The binder covers a broad surface of shikimate kinase from Alphaproteobacteria: a glycine-rich loop, an arginine-rich stretch, and neighboring helices that mix hydrophobic and charged side chains. All structures and binding effects described here are computed, not measured.

Target sequence: MIVETLDQRDSKGLRVDREDLRAALGQRAIVLVGMMGSGKSAVGRKLATRLGLPFVDADTEIETAAGMSIPEIFAQRGESEFRDGERRVIGRILTTRAPLVLATGGGAYMNAETRERIAQLGISVWLKAEPEVLMRRVRKRSNRPLLQTADPDATLRRMLTEREPVYALADLTLISRDDPLDVVVEDVVVALGQHLRPPPSGSQESCGSQKSCGSQES

Starting minibinder, 88 residues: MLEDFKLTEEERELIKIFVEDYEEFMKEFSEDEKEERNLFQGLYFFMAKEIAEKLFKKYGKSEEEFKEYLEKNSGYDILMKLKGMLKQ

Structure prediction before any mutation:
Amino acid sequence: MIVETLDQRDSKGLRVDREDLRAALGQRAIVLVGMMGSGKSAVGRKLATRLGLPFVDADTEIETAAGMSIPEIFAQRGESEFRDGERRVIGRILTTRAPLVLATGGGAYMNAETRERIAQLGISVWLKAEPEVLMRRVRKRSNRPLLQTADPDATLRRMLTEREPVYALADLTLISRDDPLDVVVEDVVVALGQHLRPPPSGSQESCGSQKSCGSQES
Amino acid sequence: MLEDFKLTEEERELIKIFVEDYEEFMKEFSEDEKEERNLFQGLYFFMAKEIAEKLFKKYGKSEEEFKEYLEKNSGYDILMKLKGMLKQ
């Protein structure tokens, strides 16, 4: 798992210039991935406003196209049909509506074809929520009898163990520790700005005193 | 297969409660609660896998057989197979 360190030059209340960031972004999407309950839609909507870009929630688009909720799609059409539709909807958004901010459902990034398309057409951002943050959200609603007799914390940790290696394939990882929404949005903006900038010119010193660039020591 | 297992009455009752609770709960979320709905849906899918794992162990199936079963069956698929077993 990779946690990017934010550049200190951008941290002291200075905002990344959104016109510079949008120019560097070009026609690419910013695609939020991660566990359900990580705040992808809330962060995504505010990020889009911050950058002056459209916002799309893929699950909303899927439900609109189907005329029914996702659980109803599962019940009437099955999971395979849902996953095919999810892949097609995300692909269409990426090819026809970029640049934008796109929030995806928790299972979307598990599909390798979807990951490839996101890599080609966008920048993926994993909003990594700490297990305790997700567990608090579960506990707010988990007064159901079965959930009270199960061990939902253990189940949630198993879900994370299975999914995080795949989410870690994202271009950027932003860890949420129950931070205020505006803090998370600015952290994403700073990470995007750093990701889209050329490497610092001083990095060439790592070669040492070799006779030419590109030589290897034996 | 799950559907070949002969469930006890206690197992049938617990599975019935689980499946009915899932189906009822998924209808209780408003339009602005979709992320929360999806989190709970995911929890139920993983619980379905946990139930199936316990049944596989009880009925003498190996960990390798269960792993192969998971490669062919999602948590939702398993939840629906558990529902189907209630009609036995």

Each variant carries mutations in the binder and is compared with the parent, the best design so far.

## Variant 1

If I introduce E36D+R37M+L43F+E53N, does predicted binding go down? Yes, it drops sharply.

In the parent, E36 and R37 form salt bridges with target R141 and E63, L43 sits against target V138, T155, L156 and M159, and E53 has no stable contact. The variant cannot be placed reliably, so a lost charge pair or crowding by phenylalanine is only a guess.

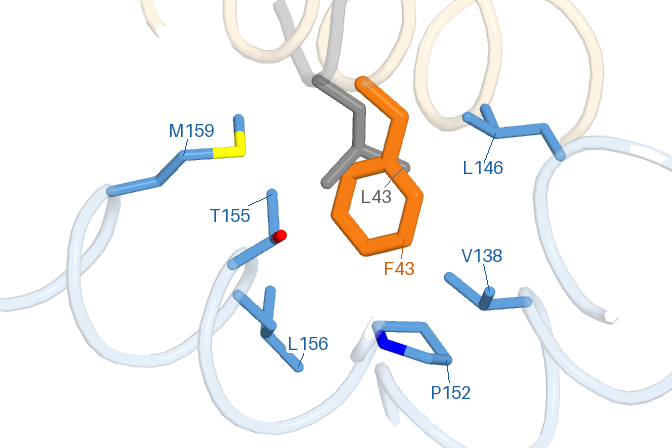
L43F near target V138, T155, L156 and M159, with the old side chain gray, the new one orange and target residues blue. Here and below, any dashes link polar atoms that lie close in one sampled model; the description keeps to bonds found in a majority of the models.

## Variant 2

Would F40Y+M47Q give me a better binder? No, it is predicted to be worse.

Tyrosine adds a hydrogen bond to the backbone of target V138 but loses target L147. Glutamine settles against target L146 and A150, while binder F18 leaves L146. Polar groups may suit this leucine-rich patch poorly.

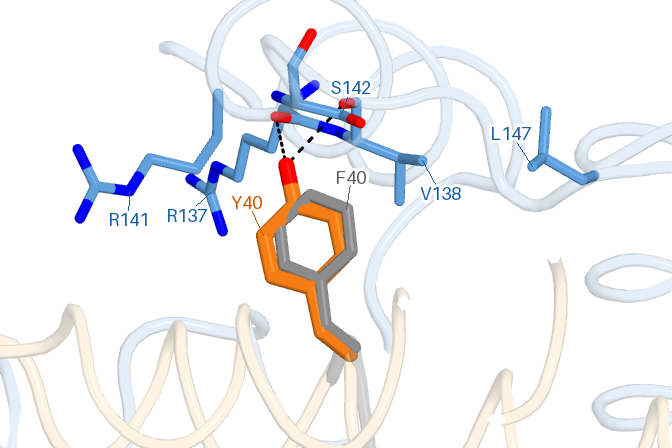
F40Y beside target V138, R141 and L147.

## Variant 3

What does F40H+Y76F do to the interaction? It loosens the modelled interaction.

Histidine hydrogen-bonds to the backbone of target V138 but gives up target R141 and L147. Without its hydroxyl, binder residue 76 loses a hydrogen bond to the backbone of target F74 and trades target E79 for A75. Either mutation could be responsible.

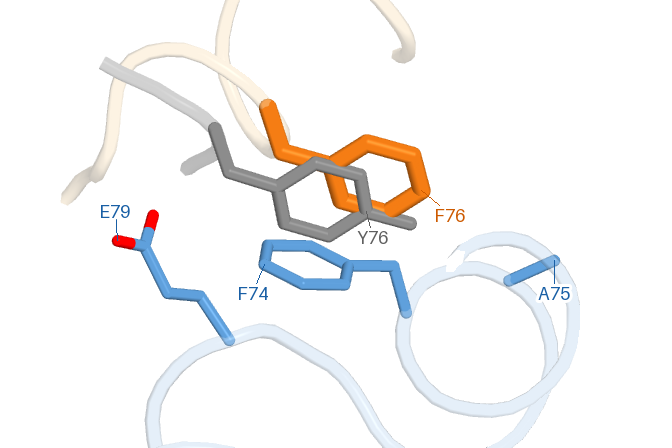
Y76F beside target F74, A75 and E79.

## Variant 4

Could E35H+E36K boost affinity? No, predicted binding falls steeply.

Binder E35 accepts backbone hydrogen bonds from target G37, G39, K40 and S41, the kind of loop that cradles anions. Histidine only grazes S41. Lysine loses the salt bridge to target R141, and its positive charge is probably unwelcome there.

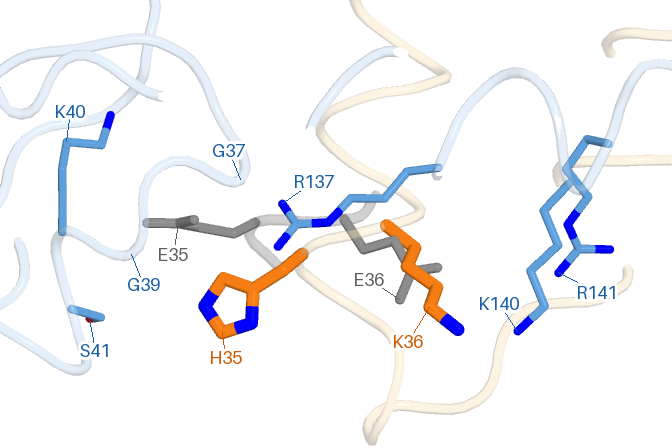
E35H+E36K with target G37, G39, K40, S41 and R141.

## Variant 5

If I introduce M26D+Q41F, does predicted binding go down? No, it goes up, and this variant becomes the parent.

Where glutamine hardly reaches target I70, P71 and F74, phenylalanine rests against all three, plausibly burying this hydrophobic patch. Aspartate keeps methionine's contact with target P71 and adds a hydrogen bond to target S69, despite the like charge of target E72 nearby. The two contributions cannot be separated.

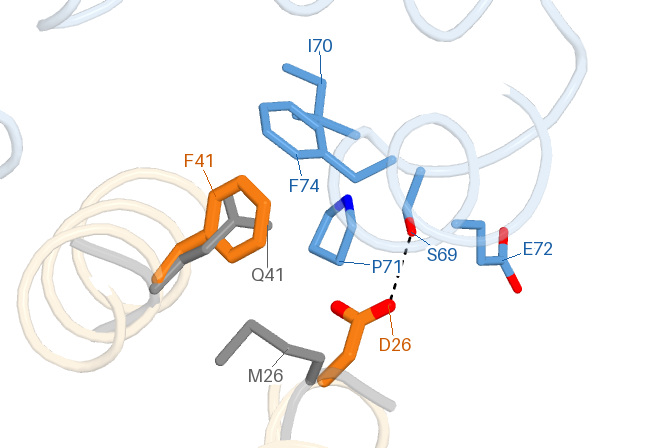
M26D+Q41F with target S69, I70, P71, E72 and F74.

## Variant 6

Would E36H+R37K+L39F+E50R give me a better binder than I have now? No, the prediction is a far worse one.

The parent's E36, R37 and E50 all form salt bridges, and its L39 nestles among target M36, L134 and V138. No reliable bound structure emerges to explain the result, though removing two acids that face basic target residues is a plausible cost.

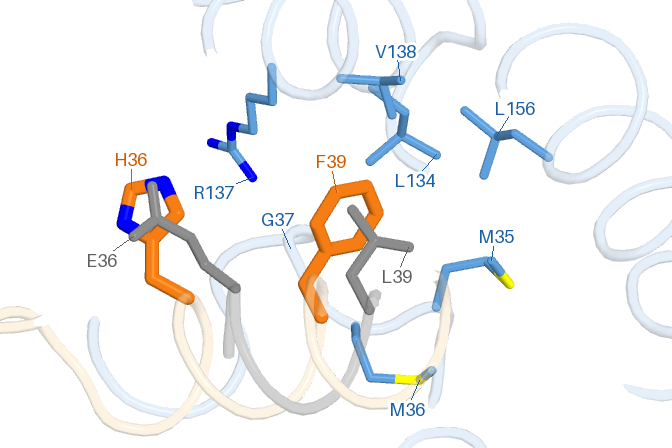
E36H+L39F near target M36, L134, R137 and V138.

## Variant 7

What does E28N+E35Q do to the interaction? It is predicted to loosen it greatly.

Asparagine loses the salt bridge to target R144. Binder E35 hydrogen-bonds along the target backbone from G37 to S41, whereas glutamine holds only G39. Since glutamine is nearly the same size, charge probably matters here, although neither mutation is tested alone.

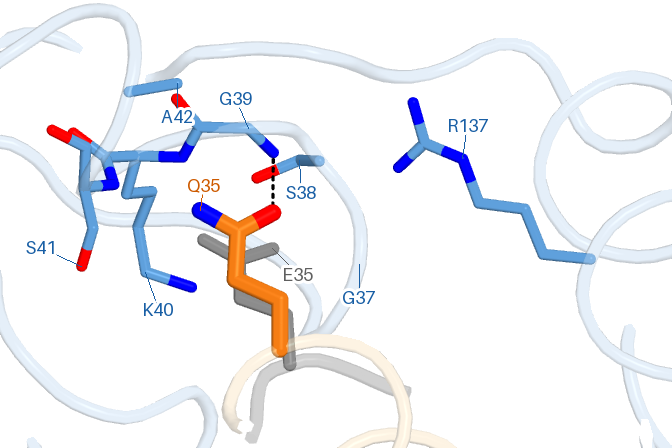
E35Q beside target G37, S38, G39, K40 and S41.

## Variant 8

Could E36D+F45I boost affinity? Yes, computed binding improves, and both mutations carry forward.

The shorter acid switches its salt bridging from target K140 and R141 to R137, while isoleucine keeps phenylalanine's contact with target F74. Binder F46 also gains target T155. The new charge pairing may help, but F45I could equally contribute.

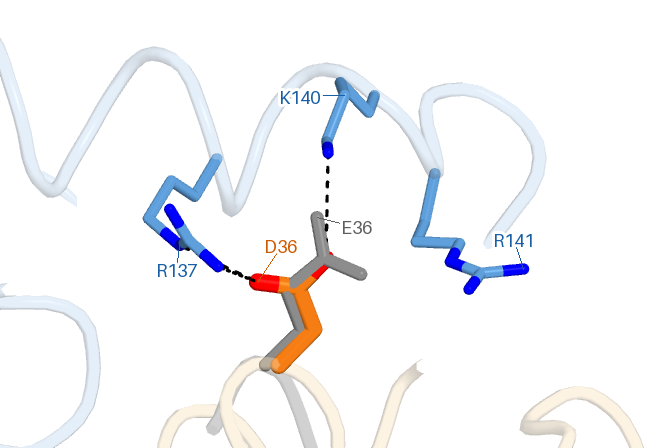
E36D among target R137, K140 and R141.

## Variant 9

If I introduce E28S+Y76F, does predicted binding go down? No, it holds about steady, and the parent stays.

Serine replaces the salt bridge to target R144 with a hydrogen bond. Phenylalanine still lies against target F74 and A75, though no longer E79. The tyrosine hydroxyl seems dispensable in this parent, which casts some suspicion on F40H in variant 3.

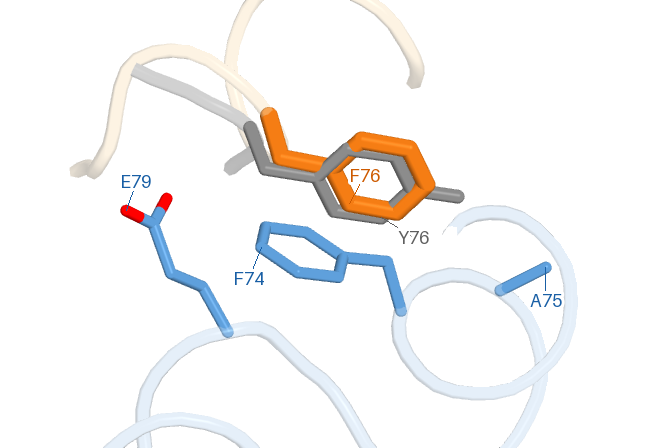
Y76F with target F74, A75 and E79.

## Variant 10

Would F25K+F29N+E33D+E50D give me a better binder? No, it is expected to be much worse.

Binder D50 preserves the hydrogen bond to target T155 and the salt bridge to target R158. However, target R141 loses both the ring of binder F29 and the salt bridge from binder E33. The new K25 reaches that arginine, but apparently does not compensate.

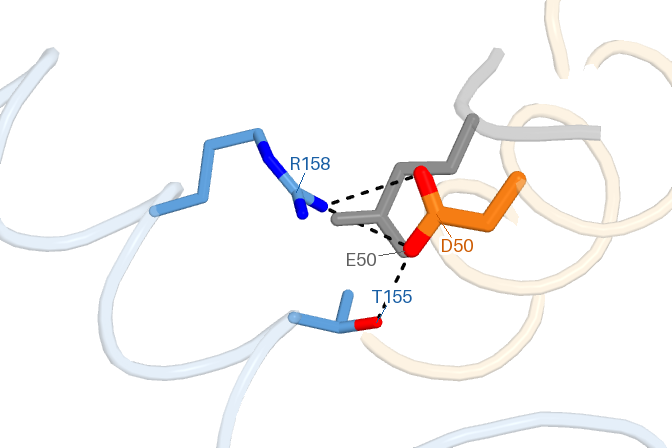
E50D beside target T155 and R158.

## Variant 11

What does D21P+Y76A do to the interaction? It loosens the modelled interaction severely.

Binder D21 forms a salt bridge with target R144, touches target P145 and hydrogen-bonds to the backbone of target L146. Proline merely brushes P145 and may distort the binder's first helix. Alanine keeps target F74 but loses A75 and E79, so two separate patches lose contacts.

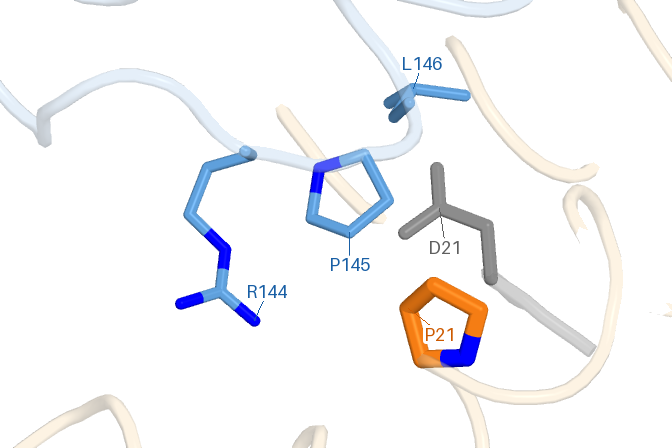
D21P beside target R144, P145 and L146.

## Variant 12

Could E24Y+G75D boost affinity? No, it is predicted to reduce binding.

Tyrosine leans on target R144, which glutamate scarcely reaches, but that arginine loses its contact with binder F40 and a backbone hydrogen bond with binder D21. Aspartate, like glycine, only skims target E79 and may bring charge repulsion.

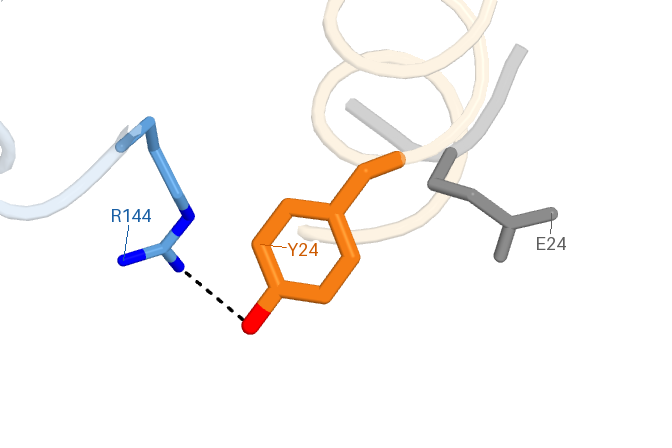
E24Y beside target R144.

## Variant 13

If I introduce F18L+E28S+F41H+Y59H, does predicted binding go down? No, it rises, making this the new parent.

Leucine contacts target L146, where the parent's F18 has no stable hold. Serine trades the salt bridge to target R144 for a hydrogen bond, and H41 covers target I70, P71 and F74 as phenylalanine does. Binder residue 59 remains off the interface. Binder I17, F25 and F40 all gain contacts, suggesting a better overall fit that no single mutation can claim.

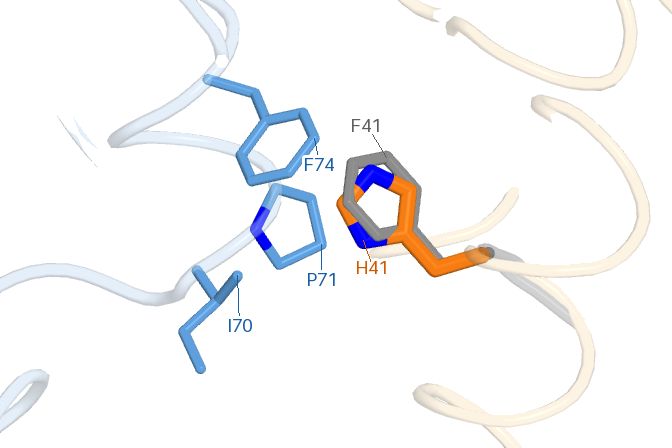
F41H against target I70, P71 and F74.

## Variant 14

Would L18I+R37E give me a better binder? No, it is modelled as a worse one.

Isoleucine nearly loses leucine's contact with target L146. Glutamate breaks arginine's salt bridge to target E63 and hardly meets target P71. Both the changed branching and the reversed charge may contribute.

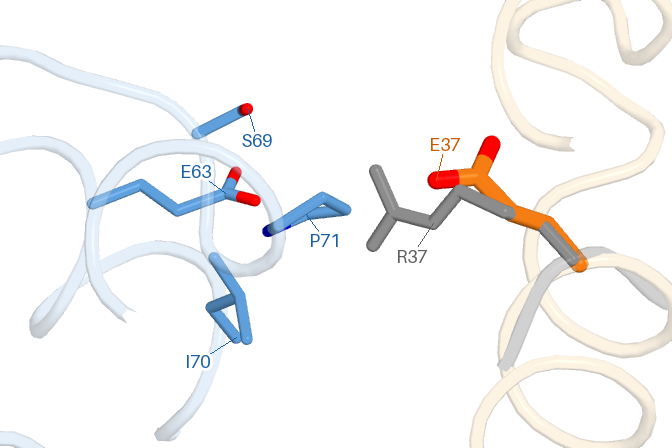
R37E near target E63 and P71.

## Variant 15

What does D26A+K34P do to the interaction? The prediction is a much looser interaction.

Alanine gives up target S69 and P71, while proline loses the salt bridge to target E63. Binder S28 and F29 also lose their arginine partners, hinting at a wider shift in the interface.

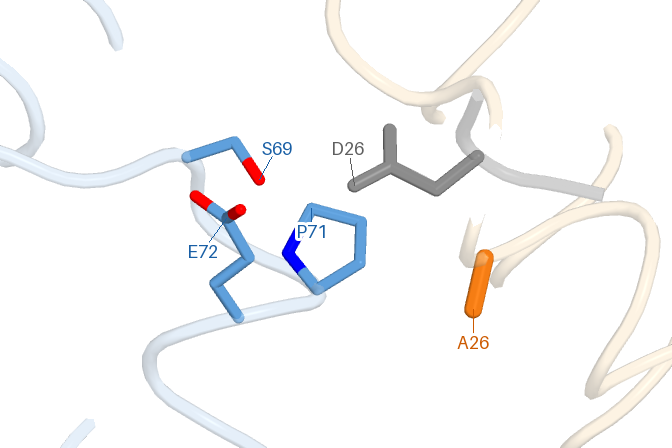
D26A near target S69, P71 and E72.

## What this target wants

The best design is variant 13, predicted to bind far better than the start. It carries F18L+M26D+E28S+E36D+Q41H+F45I+Y59H.

Final sequence: MLEDFKLTEEERELIKILVEDYEEFDKSFSEDEKEDRNLFHGLYIFMAKEIAEKLFKKHGKSEEEFKEYLEKNSGYDILMKLKGMLKQ

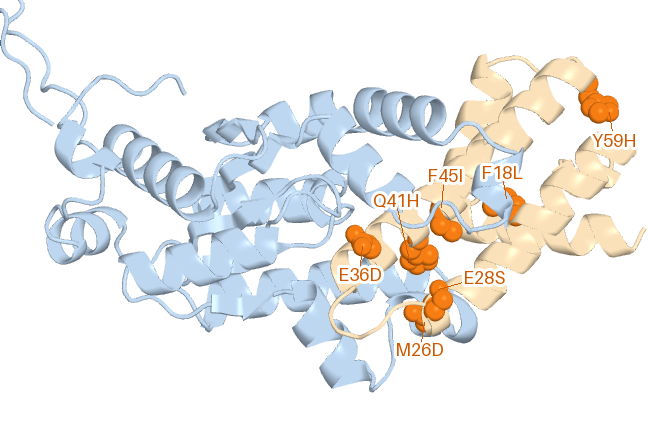
The final complex, with the target pale blue, the binder pale orange and side chains that differ from the start as orange spheres.

Because mutations always come in groups, preferences at single positions are inferences. The predictions favor binder acids facing the target's basic residues: D21 at target R144, E33 at target R141, D36 at target R137 and R141, E50 at target R158, and E35 between target R137 and the glycine-rich loop. Opposite target E63, they favor the positive charges of binder K34 and R37.

They also favor hydrophobic packing: binder L18 on target L146, binder F29 on target R141, binder L39 and F40 around target V138, and binder L43 on target T155. The target patch from S69 to F74 suits aspartate at binder position 26, phenylalanine or histidine at 41, and an aromatic ring at 76. Binder position 28 tolerates serine.

The predictions disfavor neutralizing or reversing the charges at binder positions 35 to 37, more polar rings at 40, prolines at 21 or 34, and trimming 26 or 76 to alanine.